An arginine, long and positively charged, stands on a helix of the BLUF domain-containing protein from Telmatospirillum sp. It belongs to a site built largely from helices, with small hydrophobic side chains among the charged ones, and this is where our 84-residue minibinder is modelled. Every structure and outcome here comes from a prediction model, with nothing measured at the bench.

Target sequence: MTDRKLLIDEAQRQIAALRMTDTRITLLSLSAPNLPQSVVAALVRAASAPLDLVGELGDGTYGLLALHARGPDGGAGVEHRFLLRLQGVLAPLAARHNIGQVKFRAVHRWACELTEWADLFDSLRDAPAITLSIPPDYANQPEAHRVSGMAAAFRFFRHTPAATDSSRT

Starting binder: SKITLQEFINDYLEVAEERFDDDPYINGVALLLIHPKYGSADDPVDEEKYKETIEKVRSNPELYEKILEYLREFHPELVGYVLN

Modelled complex:
Amino acid sequence: MTDRKLLIDEAQRQIAALRMTDTRITLLSLSAPNLPQSVVAALVRAASAPLDLVGELGDGTYGLLALHARGPDGGAGVEHRFLLRLQGVLAPLAARHNIGQVKFRAVHRWACELTEWADLFDSLRDAPAITLSIPPDYANQPEAHRVSGMAAAFRFFRHTPAATDSSRT
Amino acid sequence: SKITLQEFINDYLEVAEERFDDDPYINGVALLLIHPKYGSADDPVDEEKYKETIEKVRSNPELYEKILEYLREFHPELVGYVLN
């Protein structure tokens, strides 16, 4: 896992290299205070794609930086894939462990709109969080209730899309 | 108390027998292969569990193909650990 300094340094190199290109940068973050940092890091990596940069953002928050050229979804596809994968990874574990609260943020910016890491990170910090809250007694519920409850919880999580102005023509 | 990464992985491998109508064994294998990048002295890889799991994957053709298909899509850098 890339530490915060290394992630920031690499992100700044990418912003500088891509400023004059038609490239969009997605930064997303995940935090789950009831899980150990190594588990949160592994979750983010498991939900990522091969070219994504994964690393610490601080305060128990892990991030994913994805680079993509002009695309029809403007980054929403990256976000959607990450959340679907995350649901698949978390659902079985929630039956055995208190997952608690999981918070997700995402921002999408054109590389030409950015001067440095702080522009991207400040945007992420100000973005609204999507929160999944798994109750402490979830693991003690009957299996049928756990399965349907998790699917319903992730349905809310998934239905808060980052579909603002995601396309460019 | 909080779960360790190795305990997290072991739970996935234990629930592989369809308790949640998904395929958690594939997730568990992927996480086991990722674990060395995040492990520490306090959360080392369980080498016995690793060897056992990889042998099970290699000896089950249907499971082997599902895991390879998943790794090729999401974690192509990990495919070599399964192919041998």
């Amino acid at each position: 896992m890339t530490d915060r300094k290394l992630l920031i340094d690499e992100a700044q190199r990418q912003i500088a290299a891509l400023r004059m290109t038609d490239t969009r940068i997605t930064l997303l973050s995940l935090s789950a205070p009831n899980l150990p940092q190594s588990v949160v890091a592994a979750l983010v990596r498991a939900a990522s794609a091969p070219l994504d940069l994964v690393g610490e953002l601080g305060d128990g928050t892990y991030g994913l930086l994805a680079l993509h050229a002009r695309g029809p979804d403007g980054g929403a596809g990256v976000e959607h894939r990450f959340l679907l994968r995350l649901q698949g990874v978390l659902a079985p574990l929630a039956a055995r462990h208190n997952i608690g609260q999981v918070k997700f943020r995402a921002v999408h910016r054109w590389a030409c709109e950015l001067t440095e890491w702080a522009d991207l990170f400040d945007s992420l910090r100000d973005a609204p969080a999507i929160t999944l809250s798994i109750p402490p007694d979830y693991a003690n519920q009957p299996e049928a209730h756990r399965v349907s409850g998790m699917a319903a919880a992730f349905r809310f999580f998934r239905h808060t899309p980052a579909a603002t102005d995601s396309s460019r023509t | 108390s909080k779960i360790t990464l190795q305990e997290f992985i072991n739970d996935y491998l234990e629930v592989a027998e369809e308790r949640f109508d998904d395929d958690p064994y594939i997730n568990g294998v992927a996480l086991l292969l990722i674990h060395p990048k995040y492990g520490s002295a306090d959360d080392p890889v369980d080498e016995e569990k690793y060897k056992e799991t990889i042998e099970k994957v290699r000896s089950n053709p249907e499971l082997y193909e599902k895991i390879l298909e998943y790794l090729r899509e999401f974690h192509p850098e990990l495919v070599g650990y399964v192919l041998n």

Each trial mutates the template, meaning the best binder so far.

What does Leu5Asp do in the binder's first helix? Result: the predicted effect is negative. Leu5 rests against target Ser38, whereas the aspartate variant cannot be placed with confidence. A short, charged side chain is probably a poor substitute for leucine's hydrophobic surface.

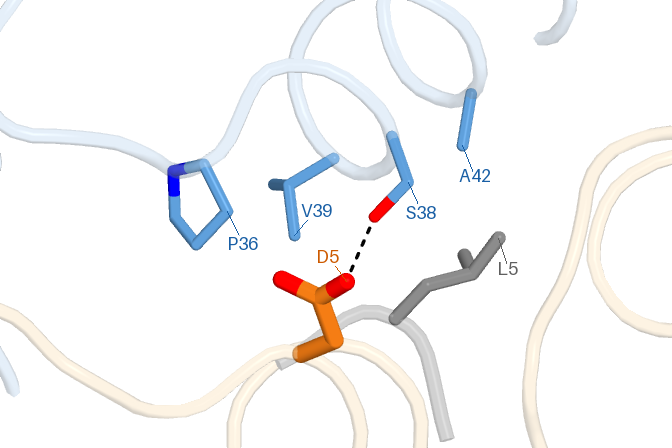
Leu5Asp near target Pro36, Ser38, Val39 and Ala42, with the old side chain gray, the new one orange and target residues blue. Throughout, dashed lines are the polar contacts of just the one model drawn; only those that persist from model to model count as bonds in the text.

How do Ile3Trp, Phe8Tyr and His75Ser fare together? Result: the variant ranks lower. In the template, Ile3 meets target His97, Phe8 lies on target Val39, Leu43 and Leu93, and His75 hydrogen-bonds to the backbone of target Ala46. No reliable pose emerges. Extra bulk, a hydroxyl in an oily patch or serine's short reach could each be responsible.

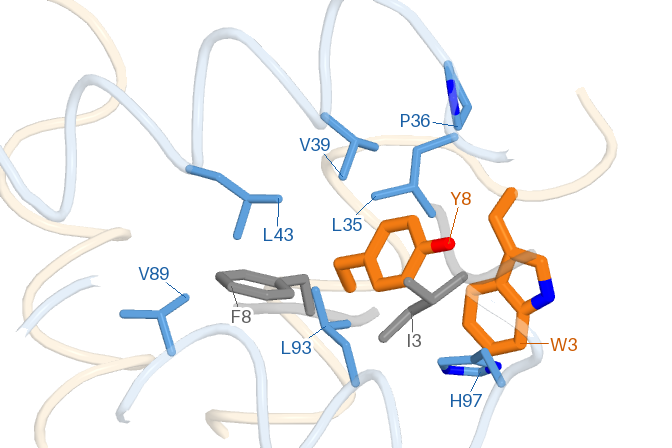
Phe8Tyr and Ile3Trp near target Val39, Leu93 and His97.

What about Phe20Lys, Asn27Asp and Asp43Glu? Result: the combination is predicted to be deleterious. Phe20 has no consistent partner, while Asn27 and Asp43 only graze target Arg85 and Ser38, respectively. The variant's placement is uncertain, and such faint contacts do not explain why.

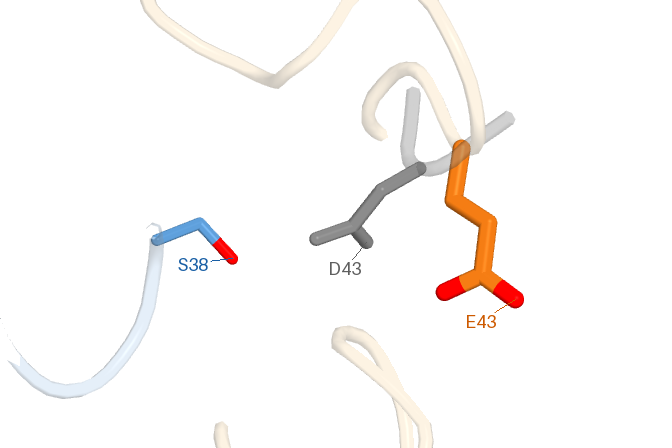
Asp43Glu beside target Ser38, with the variant laid onto the template's pose.

Where do Phe8Leu, Asp11Gln and Glu77Arg take us? Result: the variant ranks below the template. Phe8 covers the target's hydrophobic patch, Asp11 lies against target Arg96 and hydrogen-bonds to His97, and Glu77 brushes target Pro50. The variant has no dependable pose. Removing a negative charge beside an arginine may hurt, but it is not tested alone.

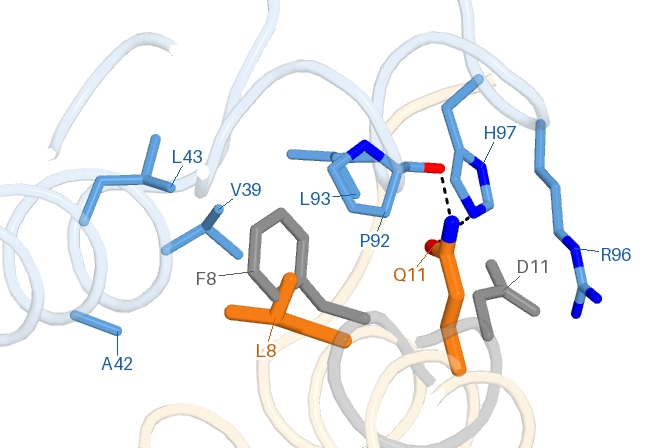
Phe8Leu and Asp11Gln near target Val39, Leu93, Arg96 and His97.

What follows from Thr4Ser, Pro24Arg and Pro36Lys? Result: the modelled interface improves greatly, and this becomes the template. Position 4 still skims target Val39 and position 36 still lacks a steady partner, but Arg24 reaches target Pro92, where proline made no lasting contact. The pose shifts: binder Leu31 and Ile34 gain target Val89 and Ala42, respectively, while binder Glu14 leaves target Arg96. Replacing prolines, which lack a backbone NH, may also regularize the second helix. No single mutation can take the credit.

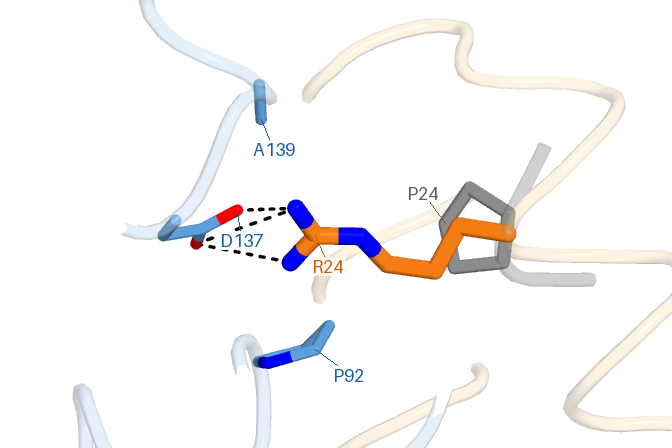
Pro24Arg near target Pro92, Asp137 and Ala139, with the old binder laid onto the new pose.

What happens with Tyr12Leu, Arg19Thr and Phe74Arg? Result: the predicted effect is strongly negative. Tyr12 hydrogen-bonds to the backbone of target Val89 and packs against Val89, Pro92 and Leu93; leucine, lacking a hydroxyl, touches target Ala46 and Val89 instead. Position 19 loses a glancing contact, and position 74 trades target Arg85 for a hydrogen bond to the backbone of Leu51. The binder moves, shedding contacts at its Lys2, Leu5 and Leu31, which the new bond apparently cannot repay.

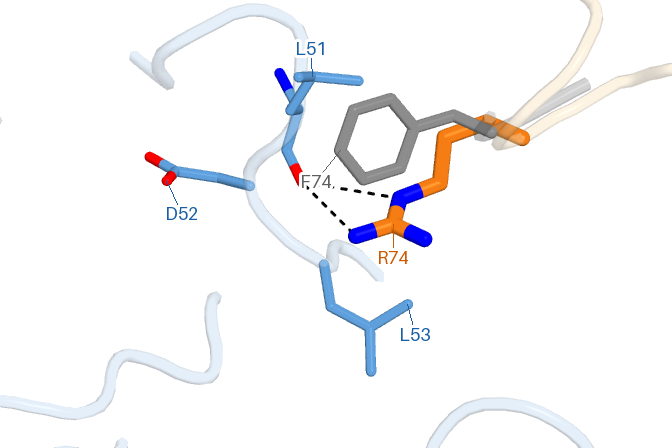
Phe74Arg near target Leu51, Asp52 and Leu53, with the old binder laid onto the new pose.

How does the binder respond to Ile3Gln, Tyr38Met and Phe74Gln? Result: it ranks far lower. The original residues pack against target His97, Arg45 and Arg85, respectively, and the variant finds no convincing pose. Aromatic rings offer broad surfaces to arginine, so these flexible replacements may supply less support.

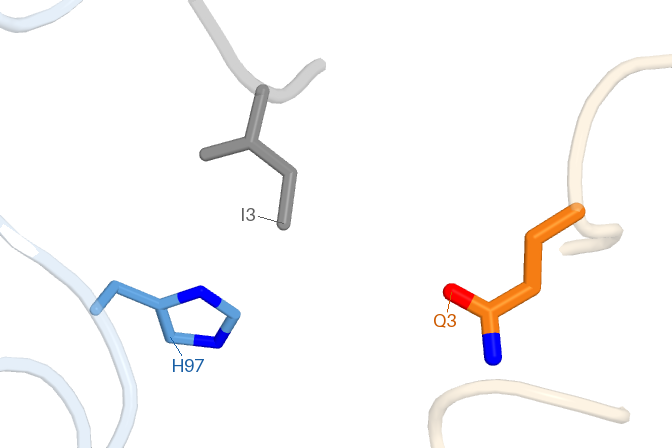
Ile3Gln beside target His97, with the variant laid onto the template's pose.

What comes of Leu5Ala, Arg24Gly and Leu31Arg? Result: the modelled interface deteriorates sharply. Leu5 had covered target Ser38, Val39 and Ala42, Arg24 target Pro92, and Leu31 target Ala42 and Val89. The pose becomes uncertain, plausibly because alanine and glycine remove packing while arginine brings charge to a hydrophobic surface.

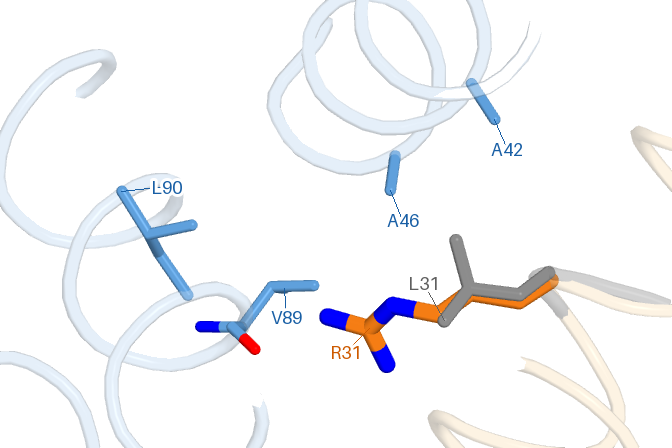
Leu31Arg near target Ala42, Ala46, Val89 and Leu90, with the variant laid onto the template's pose.

And Asp11Glu, Tyr12Ile and Phe74Ile? Result: the set is predicted to be highly deleterious. Glu11 keeps the hydrogen bond to target His97 but loses aspartate's salt bridge to Arg96. Ile12 retains only its packing on target Val89, and Ile74 merely brushes target Arg85 and its surroundings. Binder Asn27 gains target Val89, seemingly too little compensation. Preserving charge or hydrophobicity need not preserve geometry.

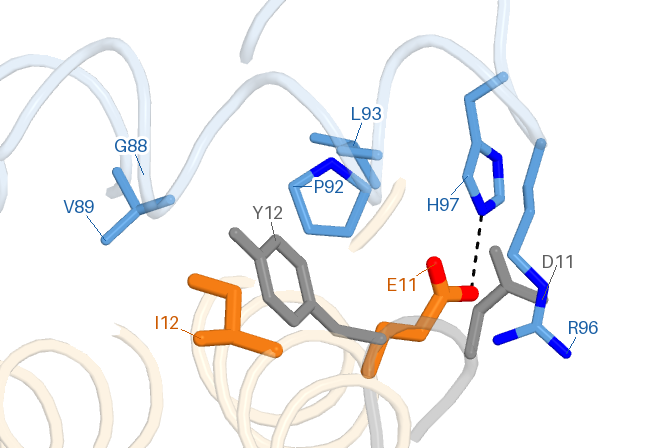
Tyr12Ile and Asp11Glu near target Val89, Pro92, Arg96 and His97.

What does Phe74Asp do alone in the fourth helix? Result: it is predicted to be neutral, and the template stays. Aspartate still packs against target Arg85 and adds a salt bridge, but binder Tyr70 loses its hydrogen bond to that arginine. Gain and loss may roughly cancel.

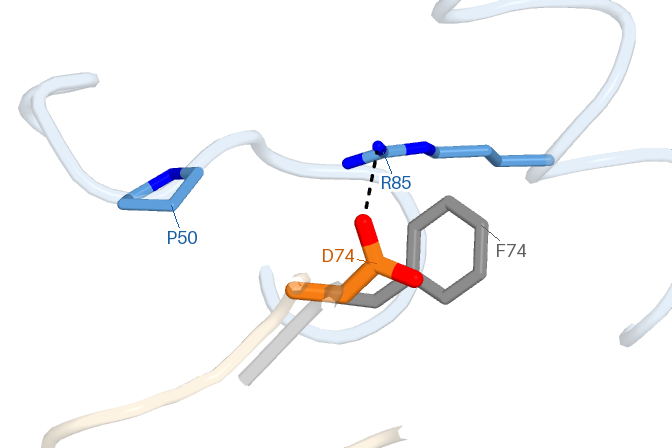
Phe74Asp near target Pro50 and Arg85.

What should we expect from Asp21Glu, Arg24Gln and Glu73Asp? Result: this variant ranks much lower. The binder adopts a different pose, with Glu21 forming a salt bridge to target Arg85 and Gln24 leaving target Pro92 for Arg85. Position 73 loses its light touch on target Pro50. A new salt bridge need not mean a better interface overall.

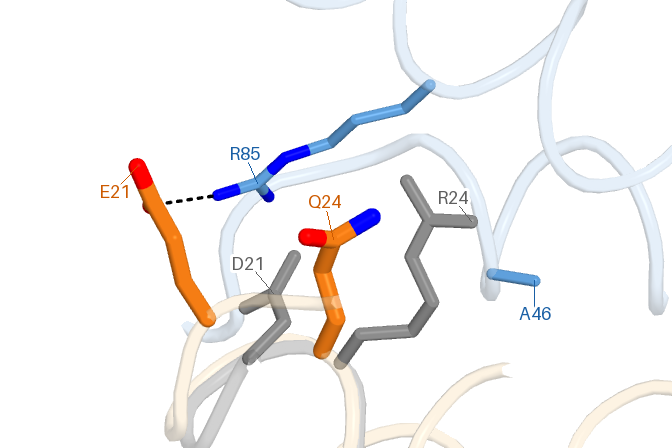
Arg24Gln and Asp21Glu near target Ala46 and Arg85, with the old binder laid onto the new pose.

How does Phe8Ile play out in the first helix? Result: the predicted effect is positive, and Ile8 is carried forward. Both side chains pack against target Val39 and Leu93, though the pose shifts. Compact, branched isoleucine may let the helix settle more comfortably, but the unchanged partners leave the reason open.

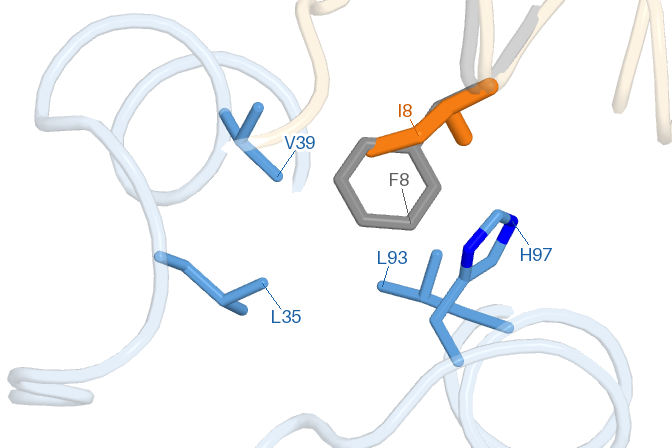
Phe8Ile near target Leu35, Val39, Leu93 and His97.

What about Leu5Phe, one turn earlier? Result: the modelled interface deteriorates markedly. Phenylalanine meets target Val39 and Ala42, just as leucine does, but the binder shifts. The contacts alone do not explain this; perhaps the rigid ring fits the surface less well.

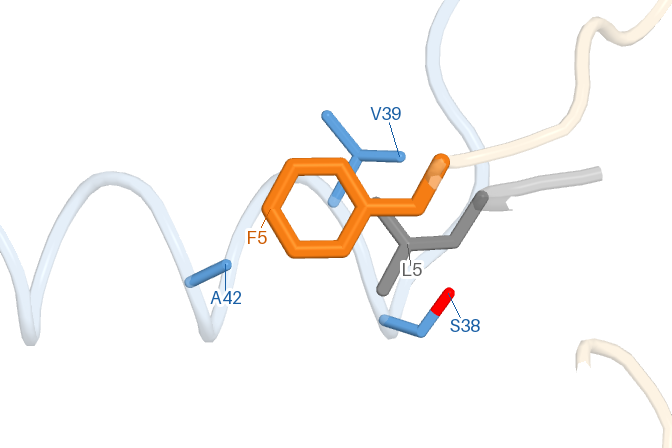
Leu5Phe near target Ser38, Val39 and Ala42.

What does Lys2Tyr do near the binder's N-terminus? Result: the ranking is essentially unchanged, so Lys2 remains. Lysine hydrogen-bonds to the backbone of target Pro33 and lies along Asn34, Leu35 and Pro36. Tyrosine keeps only Pro36, suggesting that the other contacts contribute little or that ring packing replaces them.

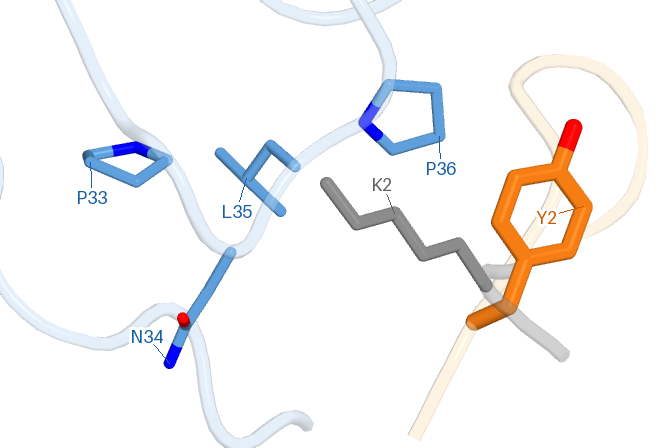
Lys2Tyr beside the target loop from Pro33 to Pro36.

What is the effect of His75Phe, in the loop after the fourth helix? Result: it is predicted to be severely deleterious. His75 packs against target Ala46 and hydrogen-bonds to both its backbone and target Arg85. With phenylalanine, no trustworthy pose is found. Its ring has no nitrogens, so polar bonding at histidine's reach probably matters.

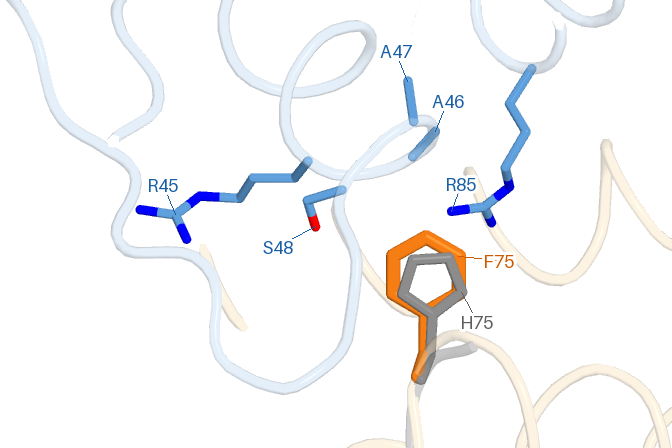
His75Phe near target Arg45, Ala46 and Arg85, with the variant laid onto the template's pose.

Where does Phe74Thr leave us? Result: the predicted effect is negative. Threonine still touches target Arg85, but the pose shifts and binder Tyr70 and His75 lose their hydrogen bonds to it. Phenylalanine may help hold that arginine in place, and threonine lacks the charge that seemed to compensate with aspartate.

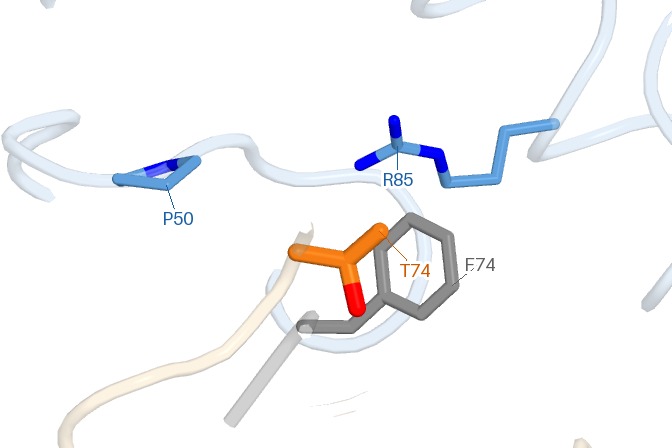
Phe74Thr near target Pro50 and Arg85.

How does Ile34Met fare in the second helix? Result: the variant ranks far below the template. Isoleucine packs against target Ala42, Arg45 and Ala46; methionine loses Ala42. As the pose shifts, binder Lys2 loses target Pro33 and Pro36, and binder Tyr70 its bond to target Arg85. Isoleucine's branched shape may set the register of the wider interface.

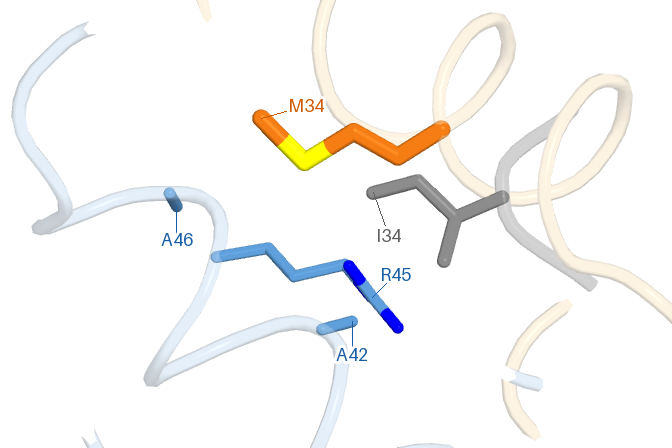
Ile34Met near target Ala42, Arg45 and Ala46.

What do Leu5Tyr, Ile8Val and Leu31Ile do together? Result: the modelled interface deteriorates greatly. Tyr5 adds target Ser38 and Val8 keeps its partners, but Ile31 loses target Ala42 and only grazes Ala46 and Val89. The shifted binder gains contacts with target Leu35, Phe156 and Phe157, while its His75 loses the bond to target Arg85. Peripheral gains apparently cannot replace central packing.

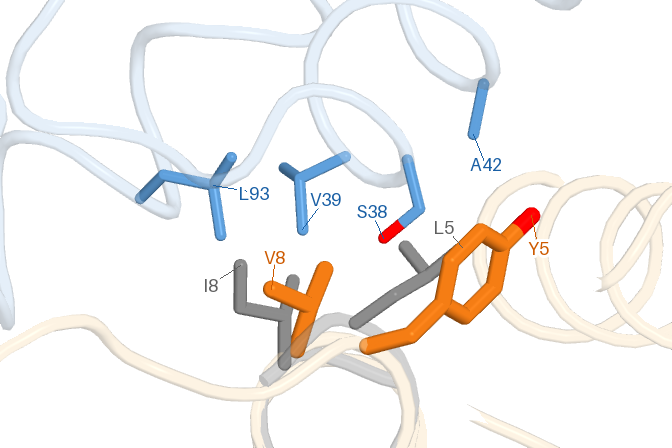
Leu5Tyr and Ile8Val near target Ser38, Val39, Ala42 and Leu93, with the old binder laid onto the new pose.

The best design overall carries Thr4Ser, Phe8Ile, Pro24Arg and Pro36Lys. It ranks far above the start, and its interface is confidently predicted.

Final binder: SKISLQEIINDYLEVAEERFDDDRYINGVALLLIHKKYGSADDPVDEEKYKETIEKVRSNPELYEKILEYLREFHPELVGYVLN

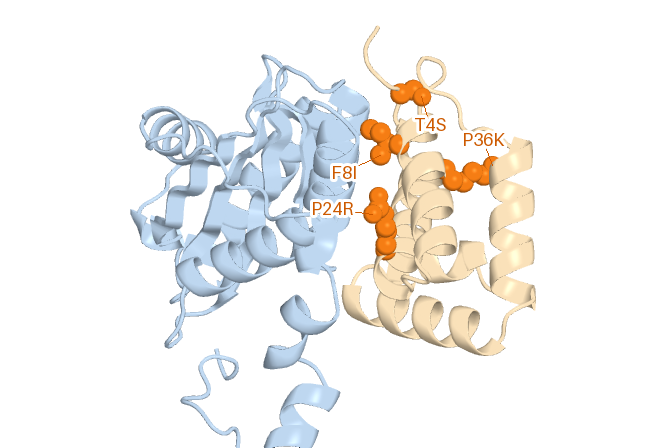
The final complex, with the target pale blue, the binder pale orange and side chains that differ from the start as orange spheres.

So what does this target want? The predictions favor well-fitted aliphatic side chains over its Val39, Ala42, Ala46, Val89 and Leu93: binder Leu5, Ile8, Leu31 and Ile34. Around its Arg85, they favor the hydrogen bonds of binder His75 and Tyr70, with phenylalanine or perhaps aspartate at position 74. The best model also has binder Tyr12 bonding to the backbone of target Val89, Asp11 paired with target Arg96, and Arg19 and Arg24 paired with target Asp137, although none of these is tested singly. Binder position 2 appears more forgiving. The predictions argue against aspartate or an aromatic ring at position 5, methionine at 34, threonine at 74 and phenylalanine at 75, and against trading central packing for new contacts at the edge.